# Design review: a nanobody against a DUF951 domain protein

## The starting interface

The starting design is a 125-residue nanobody directed at a DUF951 domain-containing protein from the Terrabacteria group.

Target sequence: MKVIAYSVGQLVEMKKGHPCGANCWRIVRVGMDIRIKCIKCGRSVLIPRSRFDRRLKRIISEEELQEK

Starting nanobody: QVQLVESGGGVVQPGRSLRLSCAASGSDFIIWGMGWYRQAPGKQRELVASIDLDLGTTNYADSVKGRFTISRDNSKNTMYLQMNSLKPEDTAVYYCYAGAARIDSGGKVTLYRYWGQGTQVTVSS

Predicted structure:
Amino acid sequence: MKVIAYSVGQLVEMKKGHPCGANCWRIVRVGMDIRIKCIKCGRSVLIPRSRFDRRLKRIISEEELQEK
Amino acid sequence: QVQLVESGGGVVQPGRSLRLSCAASGSDFIIWGMGWYRQAPGKQRELVASIDLDLGTTNYADSVKGRFTISRDNSKNTMYLQMNSLKPEDTAVYYCYAGAARIDSGGKVTLYRYWGQGTQVTVSS
């Protein structure tokens, strides 16, 4: 099992999307809990780390960004 | 589309200062972060500084910490890089970039990285 280190500023998809219709969140705090903020509507959610690990679909890497 | 235009580069003596500006324009995108990369001749492009547009949190390369400050104006359409105590090793083309998201009607998010044209900074005696 790979250990994933989280950093402030990372973009993530969660297994369940946000009611605003987007599923892209920015990690804004890393500690015992993880705070994420929806990039569309700005809603902020504080999630215990173990729960965040289970609900995480993927971390969006910089290689996935389309260059313009 | 997002367009980024850098300005403020030039030739200065070591120990002097420059202020770079990056003006962002465009619509239909959410810009979540902006920053500066630089590329010296024969070297790979490296991150210099970045800023989260919501939280204002900043990140800096170790080589510029304490000397460079990234900021933005209250309108959030222009980002600045204040470069103090410039050294010859800061000589490079400086590129503004922006991380942007487009969200379609079905909620699908596509992420983009936009680049400016670059502005030359030369530090020499």
């Amino acid at each position: 099992m790979k250990v994933i280190a989280y950093s402030v500023g990372q973009l993530v998809e969660m297994k369940k999307g946000h009611p605003c219709g987007a599923n892209c969140w920015r990690i804004v705090r890393v500690g015992m809990d993880i705070r994420i903020k929806c990039i569309k509507c700005g809603r902020s959610v504080l999630i215990p780390r173990s729960r965040f690990d289970r609900r995480l679909k993927r971390i969006i890497s910089e290689e996935e960004l389309q260059e313009k | 589309q997002v367009q980024l235009v850098e300005s403020g580069g030039g030739v200065v003596q070591p120990g002097r200062s420059l202020r770079l500006s990056c003006a962002a324009s465009g619509s239909d995108f959410i810009i979540w972060g902006m920053g500066w990369y630089r590329q010296a001749p024969g070297k790979q492009r490296e991150l210099v500084a970045s800023i989260d547009l919501d939280l204002g949190t900043t990140n800096y390369a170790d080589s510029v910490k304490g000397r460079f400050t990234i900021s933005r104006d209250n309108s959030k359409n222009t980002m600045y890089l204040q470069m103090n105590s410039l050294k010859p090793e800061d000589t490079a083309v400086y590129y503004c970039y922006a991380g942007a998201a487009r969200i379609d009607s079905g909620g699908k998010v596509t992420l983009y990285r936009y680049w400016g044209q670059g502005t030359q900074v030369t530090v020499s005696s």

Numbering is sequential along each chain, not by an antibody scheme. Nothing here is measured in a lab: all structures and outcomes are computed.

The end of CDR3 lies along the target's C-terminal strand, where binder Leu111, Arg113 and framework Trp115 make backbone hydrogen bonds to target Gln66 and Lys68. Arg113 also forms salt bridges with target Glu62 and Glu67. In CDR2, Asp52 and Asp54 pair with target Arg26 and Lys37. In CDR1, Trp32 rests on target Leu11 and Arg26, and Ile30 on target Lys40.

## Around target Val28, Lys37 and Lys40

Changing Asp54 to Tyr and Ile103 to Phe presumably leaves the binder on par with the starting design, which is the current lead. Tyr54 gives up the salt bridge to target Lys37 and instead packs on target Ile39, hydrogen bonding to its backbone. Phe103 keeps target Lys40 and spreads onto Ala22, Cys24 and Ile39. The added surface may offset the lost charge pair, and neither substitution is kept.

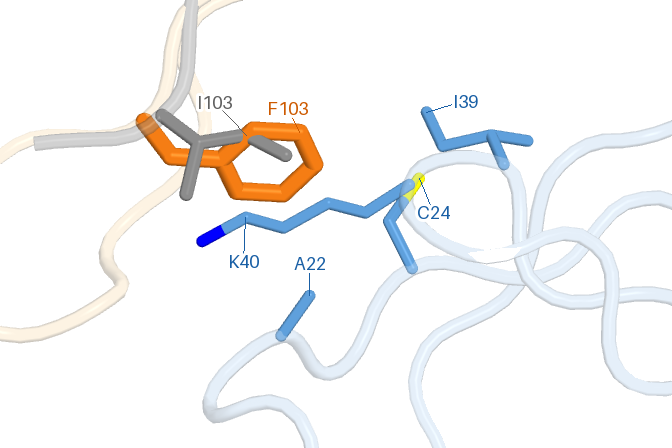
Ile103 to Phe beside target Ala22, Cys24, Ile39 and Lys40, with the old side chain gray, the new one orange and target residues blue. Throughout, dashed lines are the polar contacts of just the one model drawn; some don't hold up in repeat predictions, and the text doesn't count them.

What Ile30 to Val with Leu55 to Tyr does, in the prediction, is leave binding about as it was. The shorter Val30 loses target Lys40 and only grazes Ile39, while Tyr55 sits on target Val28 as leucine does. The ring finds no new partner, and the lead stands.

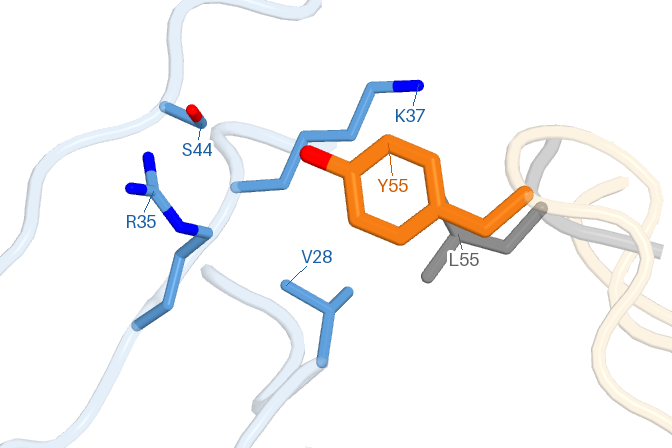
Leu55 to Tyr near target Val28, Arg35 and Lys37.

## CDR3 along the target's C-terminal strand

The variant with Leu111 to Phe and Arg113 to Leu is predicted to lose strength against the current lead. In the lead, Leu111 fits against target Leu11, Ile60 and Leu65. The variant cannot be placed reliably, so its contacts are unknown, but leucine at 113 has no charge to offer the target's glutamates.

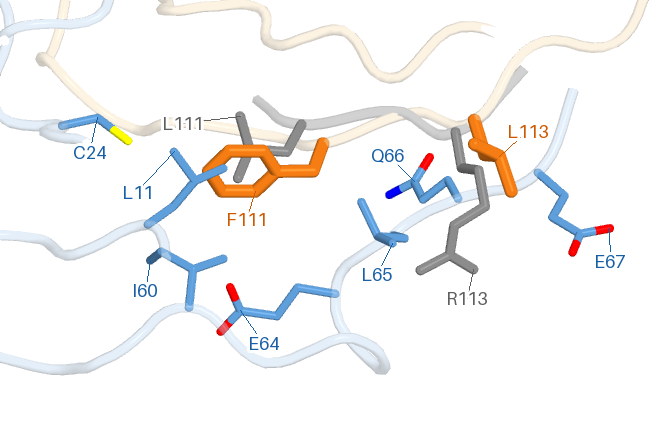
Leu111 to Phe and Arg113 to Leu, with target Leu11, Ile60, Leu65 and Glu67.

Introducing Ile30 to Thr and Arg113 to Tyr is expected to lower binding. Again the binder's position is uncertain. Threonine shortens the side chain that meets target Lys40, and tyrosine can donate a hydrogen bond but cannot replace arginine's salt bridges.

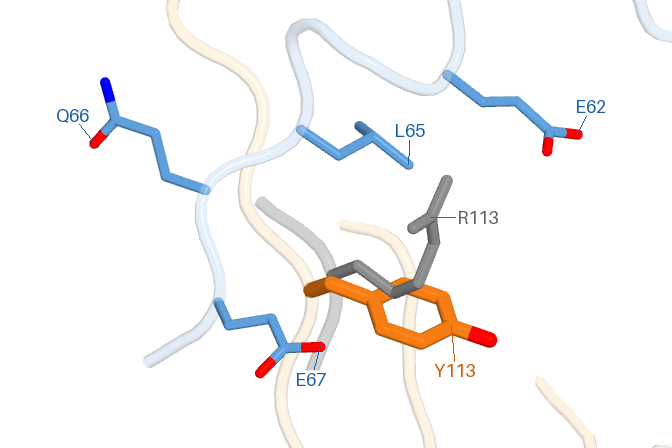
Arg113 to Tyr near target Glu62, Leu65 and Glu67.

Combining Arg113 to Phe with Tyr114 to Phe presumably makes an inferior binder, also without a dependable pose. Position 114, which packs on target Lys68 in the lead, loses only a hydroxyl. The missing arginine, common to these last three variants, is the likelier cause.

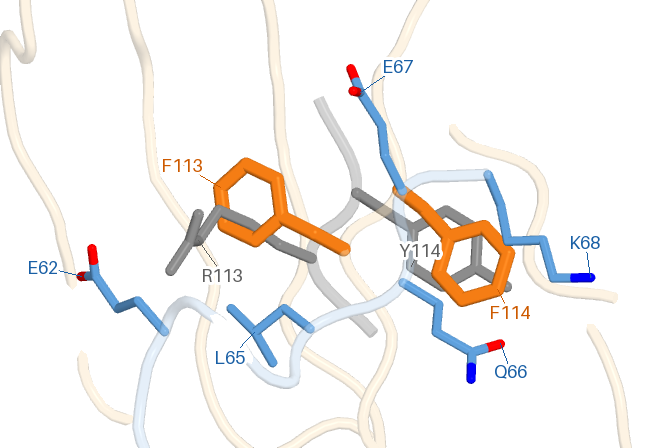
Arg113 to Phe and Tyr114 to Phe beside target Glu62, Glu67 and Lys68.

What Leu55 to Trp with Tyr114 to Phe does is leave predicted binding essentially unchanged. Trp55 keeps target Val28 and reaches Lys37, while Phe114 still packs on target Lys68. Phe114 thus appears tolerable with Arg113 present, supporting the suspicion above. The starting design remains the lead.

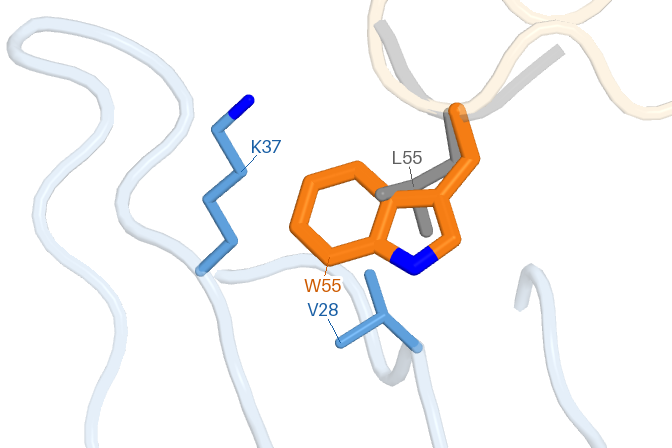
Leu55 to Trp against target Val28 and Lys37.

## CDR3 and CDR1, from target Gly21 to Glu62

The variant with Ile30 to Lys and Gly107 to Asn gains predicted strength and becomes the current lead. Gly107 only skims target Gly21 and Asn23, whereas Asn107 packs on Gly21 and hydrogen bonds to target Lys40. Lys30 still packs on that lysine despite the like charge. Binder Ala101 gains target Ile39, and Asp52 loses its packing on target Arg26 but keeps the salt bridge. The new hydrogen bond is a plausible contributor, though neither substitution is tested alone.

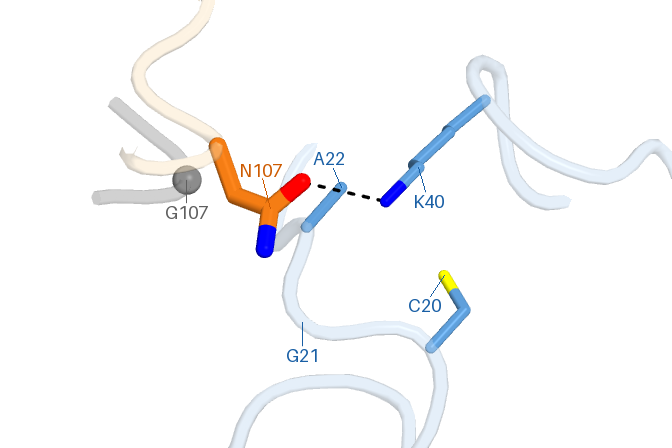
Gly107 to Asn near target Cys20, Gly21, Ala22 and Lys40.

Introducing Leu111 to Ile and Arg113 to Tyr is expected to lower binding sharply. No trustworthy pose emerges. The charge facing target Glu62 and Glu67 is gone again, and a beta-branched residue may also fit poorly in the hydrophobic patch that holds Leu111.

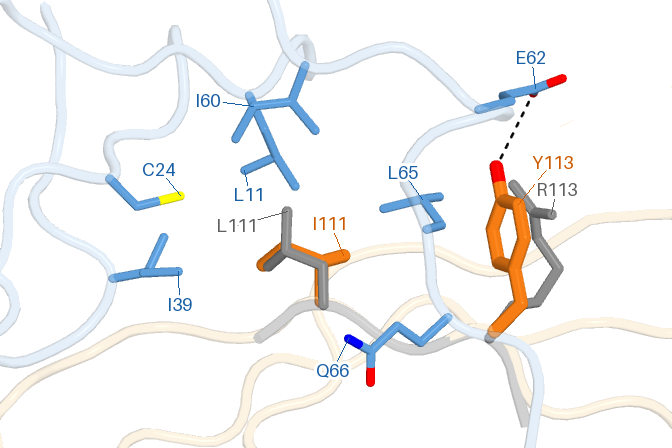
Leu111 to Ile and Arg113 to Tyr, with target Leu11, Ile60, Glu62 and Leu65.

Changing Gly99 to Gln and Arg102 to Tyr presumably makes a superior binder, and both are carried forward. Neither original residue holds a steady target contact. Gln99 now hydrogen bonds to target Glu62 and packs on Leu65, reaching a surface that glycine cannot. Tyr102 still lacks a lasting contact, so Gln99 offers the more direct explanation, although the pair is not separated.

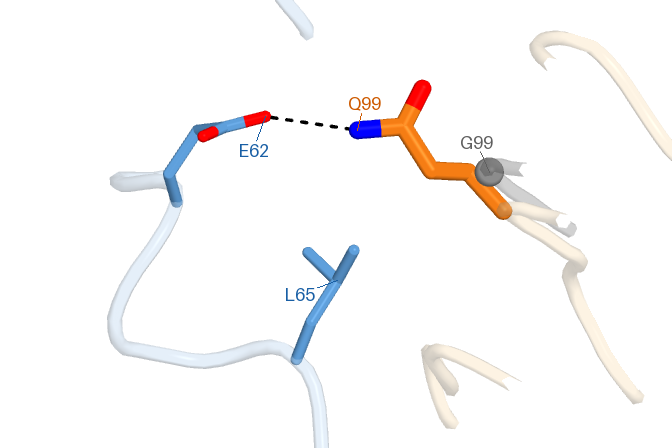
Gly99 to Gln beside target Glu62 and Leu65.

## Binder positions 111 to 114 and their surroundings

What Lys30 to Tyr with Tyr112 to Asn does is reduce modelled binding. Tyr30 shifts from target Lys40 to Ile39, and the smaller Asn112 keeps target Lys68 but loses Gln66. Binder Asn107, Val109 and Leu111 gain some packing, but Trp32 and Ala101 leave target Ile39, and Arg113 loses its salt bridge to target Glu62. The losses apparently outweigh the gains.

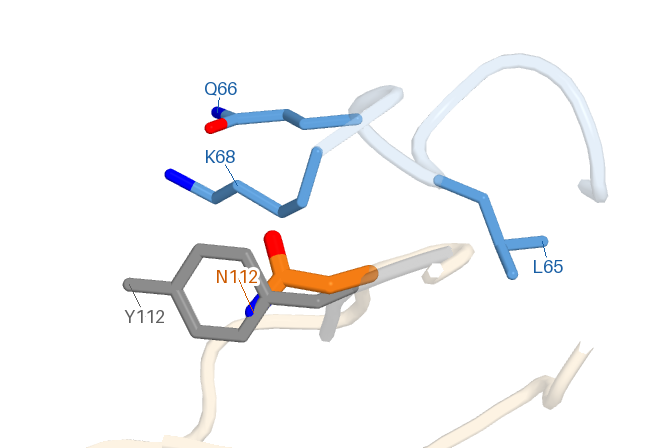
Tyr112 to Asn near target Leu65, Gln66 and Lys68.

The variant with Leu111 to Phe and Tyr112 to Arg is predicted to lose a great deal of strength. Phe111 keeps leucine's contacts and adds target Leu11, Cys24 and Ile39. However, Arg112 puts a positive charge beside target Lys68, and binder Trp115 loses its backbone hydrogen bond to that residue. Repulsion may loosen the strand pairing, and the extra packing does not rescue the variant.

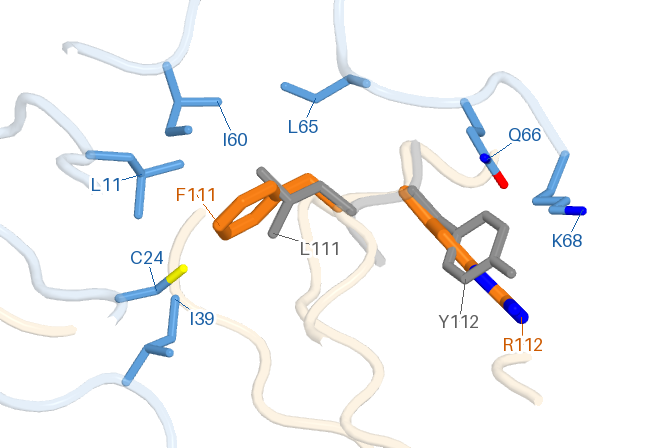
Leu111 to Phe and Tyr112 to Arg, with target Leu11, Ile60, Leu65 and Lys68.

Introducing Ala101 to Phe and Arg113 to Leu is expected to lower binding steeply. With no reliable placement, it is unclear whether a ring fits where alanine meets target Ile39. The result matches every other removal of Arg113.

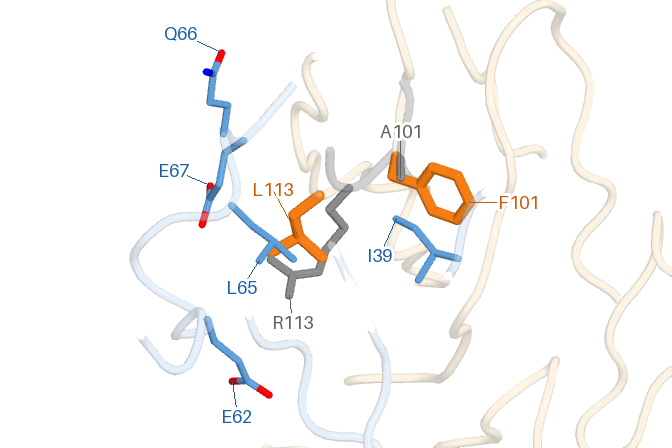
Arg113 to Leu and Ala101 to Phe near target Ile39, Glu62 and Glu67.

Changing Leu111 to Val and Tyr114 to Arg presumably gives a binder inferior to the current lead. Val111 keeps target Leu65 and trades Ile60 for Leu11, but loses the backbone hydrogen bond to Gln66. Arg114 still packs on target Lys68 and bonds to its backbone, while binder Lys30 and Trp115 gain contacts. However, Gln99 leaves target Leu65, and Arg113 loses both packing and salt bridge to target Glu67. A disturbed strand pairing could explain the decline.

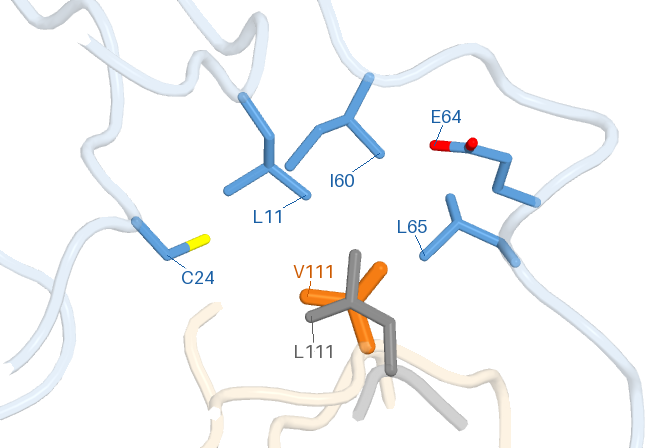
Leu111 to Val among target Leu11, Cys24, Ile60 and Leu65.

## The CDRs in and around the contact surface

What Met34 to Ile with Gly106 to Ser does is boost predicted binding, giving a new lead. Neither position contacts the target steadily before or after, so the contacts do not explain the result. An effect on loop conformation is possible.

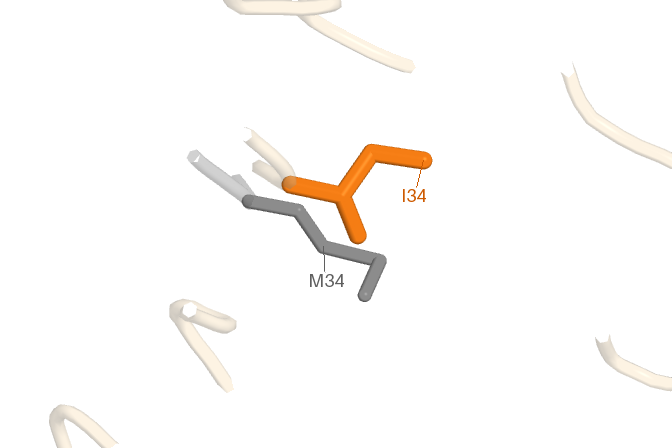
Met34 to Ile, with no target residue close enough to draw.

The variant with Phe29 to Asp and Gly56 to Asp gains modelled strength, and both substitutions are kept. Neither position has a steady target contact in either form. Elsewhere, binder Gln1 gains a hydrogen bond to target Lys68, and Leu111 loses target Ile60. Added negative charge may suit the target's lysines and arginines at a distance, but that is conjecture.

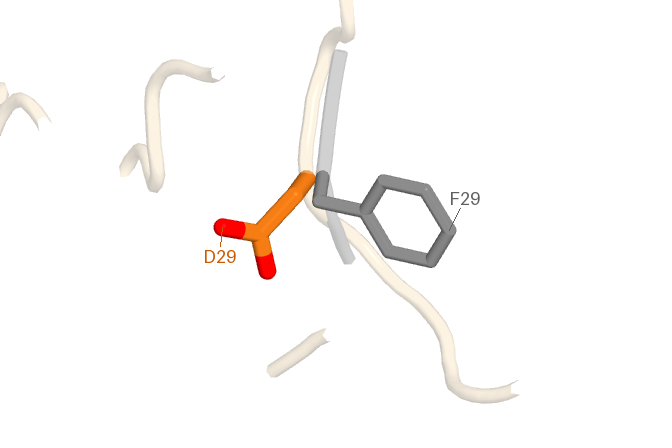
Phe29 to Asp, with no target residue near enough to show.

Introducing Asp52 to Ser and Asn107 to Tyr is expected to lower binding greatly. Ser52 only brushes target Arg26, forfeiting the salt bridge. Tyr107 keeps target Gly21 but loses the hydrogen bond to Lys40. Binder Asp54 also loses its salt bridge to target Lys37, and Gln1 its bond to target Lys68. This broad loss of polar pairing probably accounts for the drop.

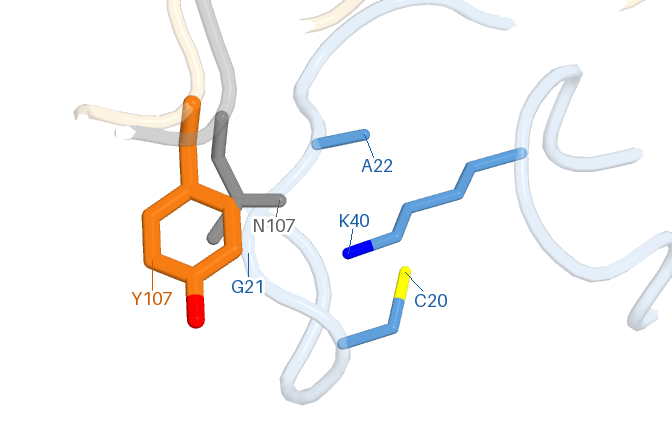
Asn107 to Tyr near target Cys20, Gly21, Ala22 and Lys40.

## What the target favors

The best design carries Asp29, Lys30, Ile34, Asp56, Gln99, Tyr102, Ser106 and Asn107. It is predicted to bind far better than the start, with a confidently modelled interface.

Final nanobody: QVQLVESGGGVVQPGRSLRLSCAASGSDDKIWGIGWYRQAPGKQRELVASIDLDLDTTNYADSVKGRFTISRDNSKNTMYLQMNSLKPEDTAVYYCYAQAAYIDSSNKVTLYRYWGQGTQVTVSS

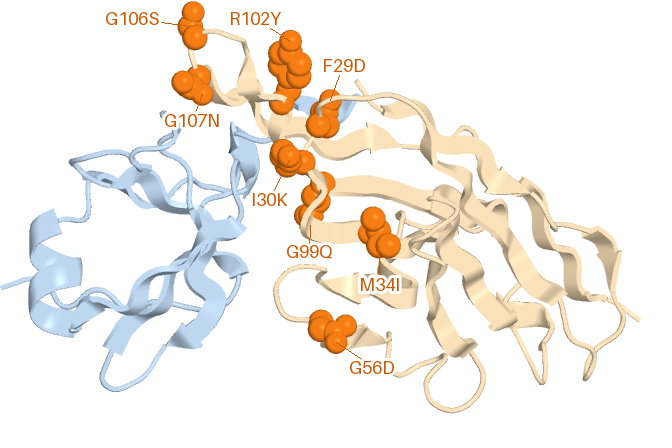
The final complex, with the target pale blue, the binder pale orange and side chains that differ from the start as orange spheres.

The predictions favor an intact backbone pairing with target Gln66 and Lys68, with binder Arg113 bridging target Glu62 and Glu67. Every variant lacking that arginine fares worse, although each carries a second substitution. Alongside it, they favor leucine at binder 111 against target Leu65, and aromatic rings at 112 and 114 against target Lys68.

Across the rest of the site, they favor acidic Asp52 and Asp54 facing target Arg26 and Lys37, although Tyr54 is tolerated alongside Phe103. Trp32 covers target Leu11, Arg26, Ile39 and Leu65, and is never varied. The amides Gln99 and Asn107 suit target Glu62 and Lys40, respectively.

Larger rings at binder 55 or 103 bring no evident gain in the pairs tried. The predictions argue against uncharged residues at binder 113, arginine beside target Lys68, and giving up salt bridges or strand hydrogen bonds for extra packing.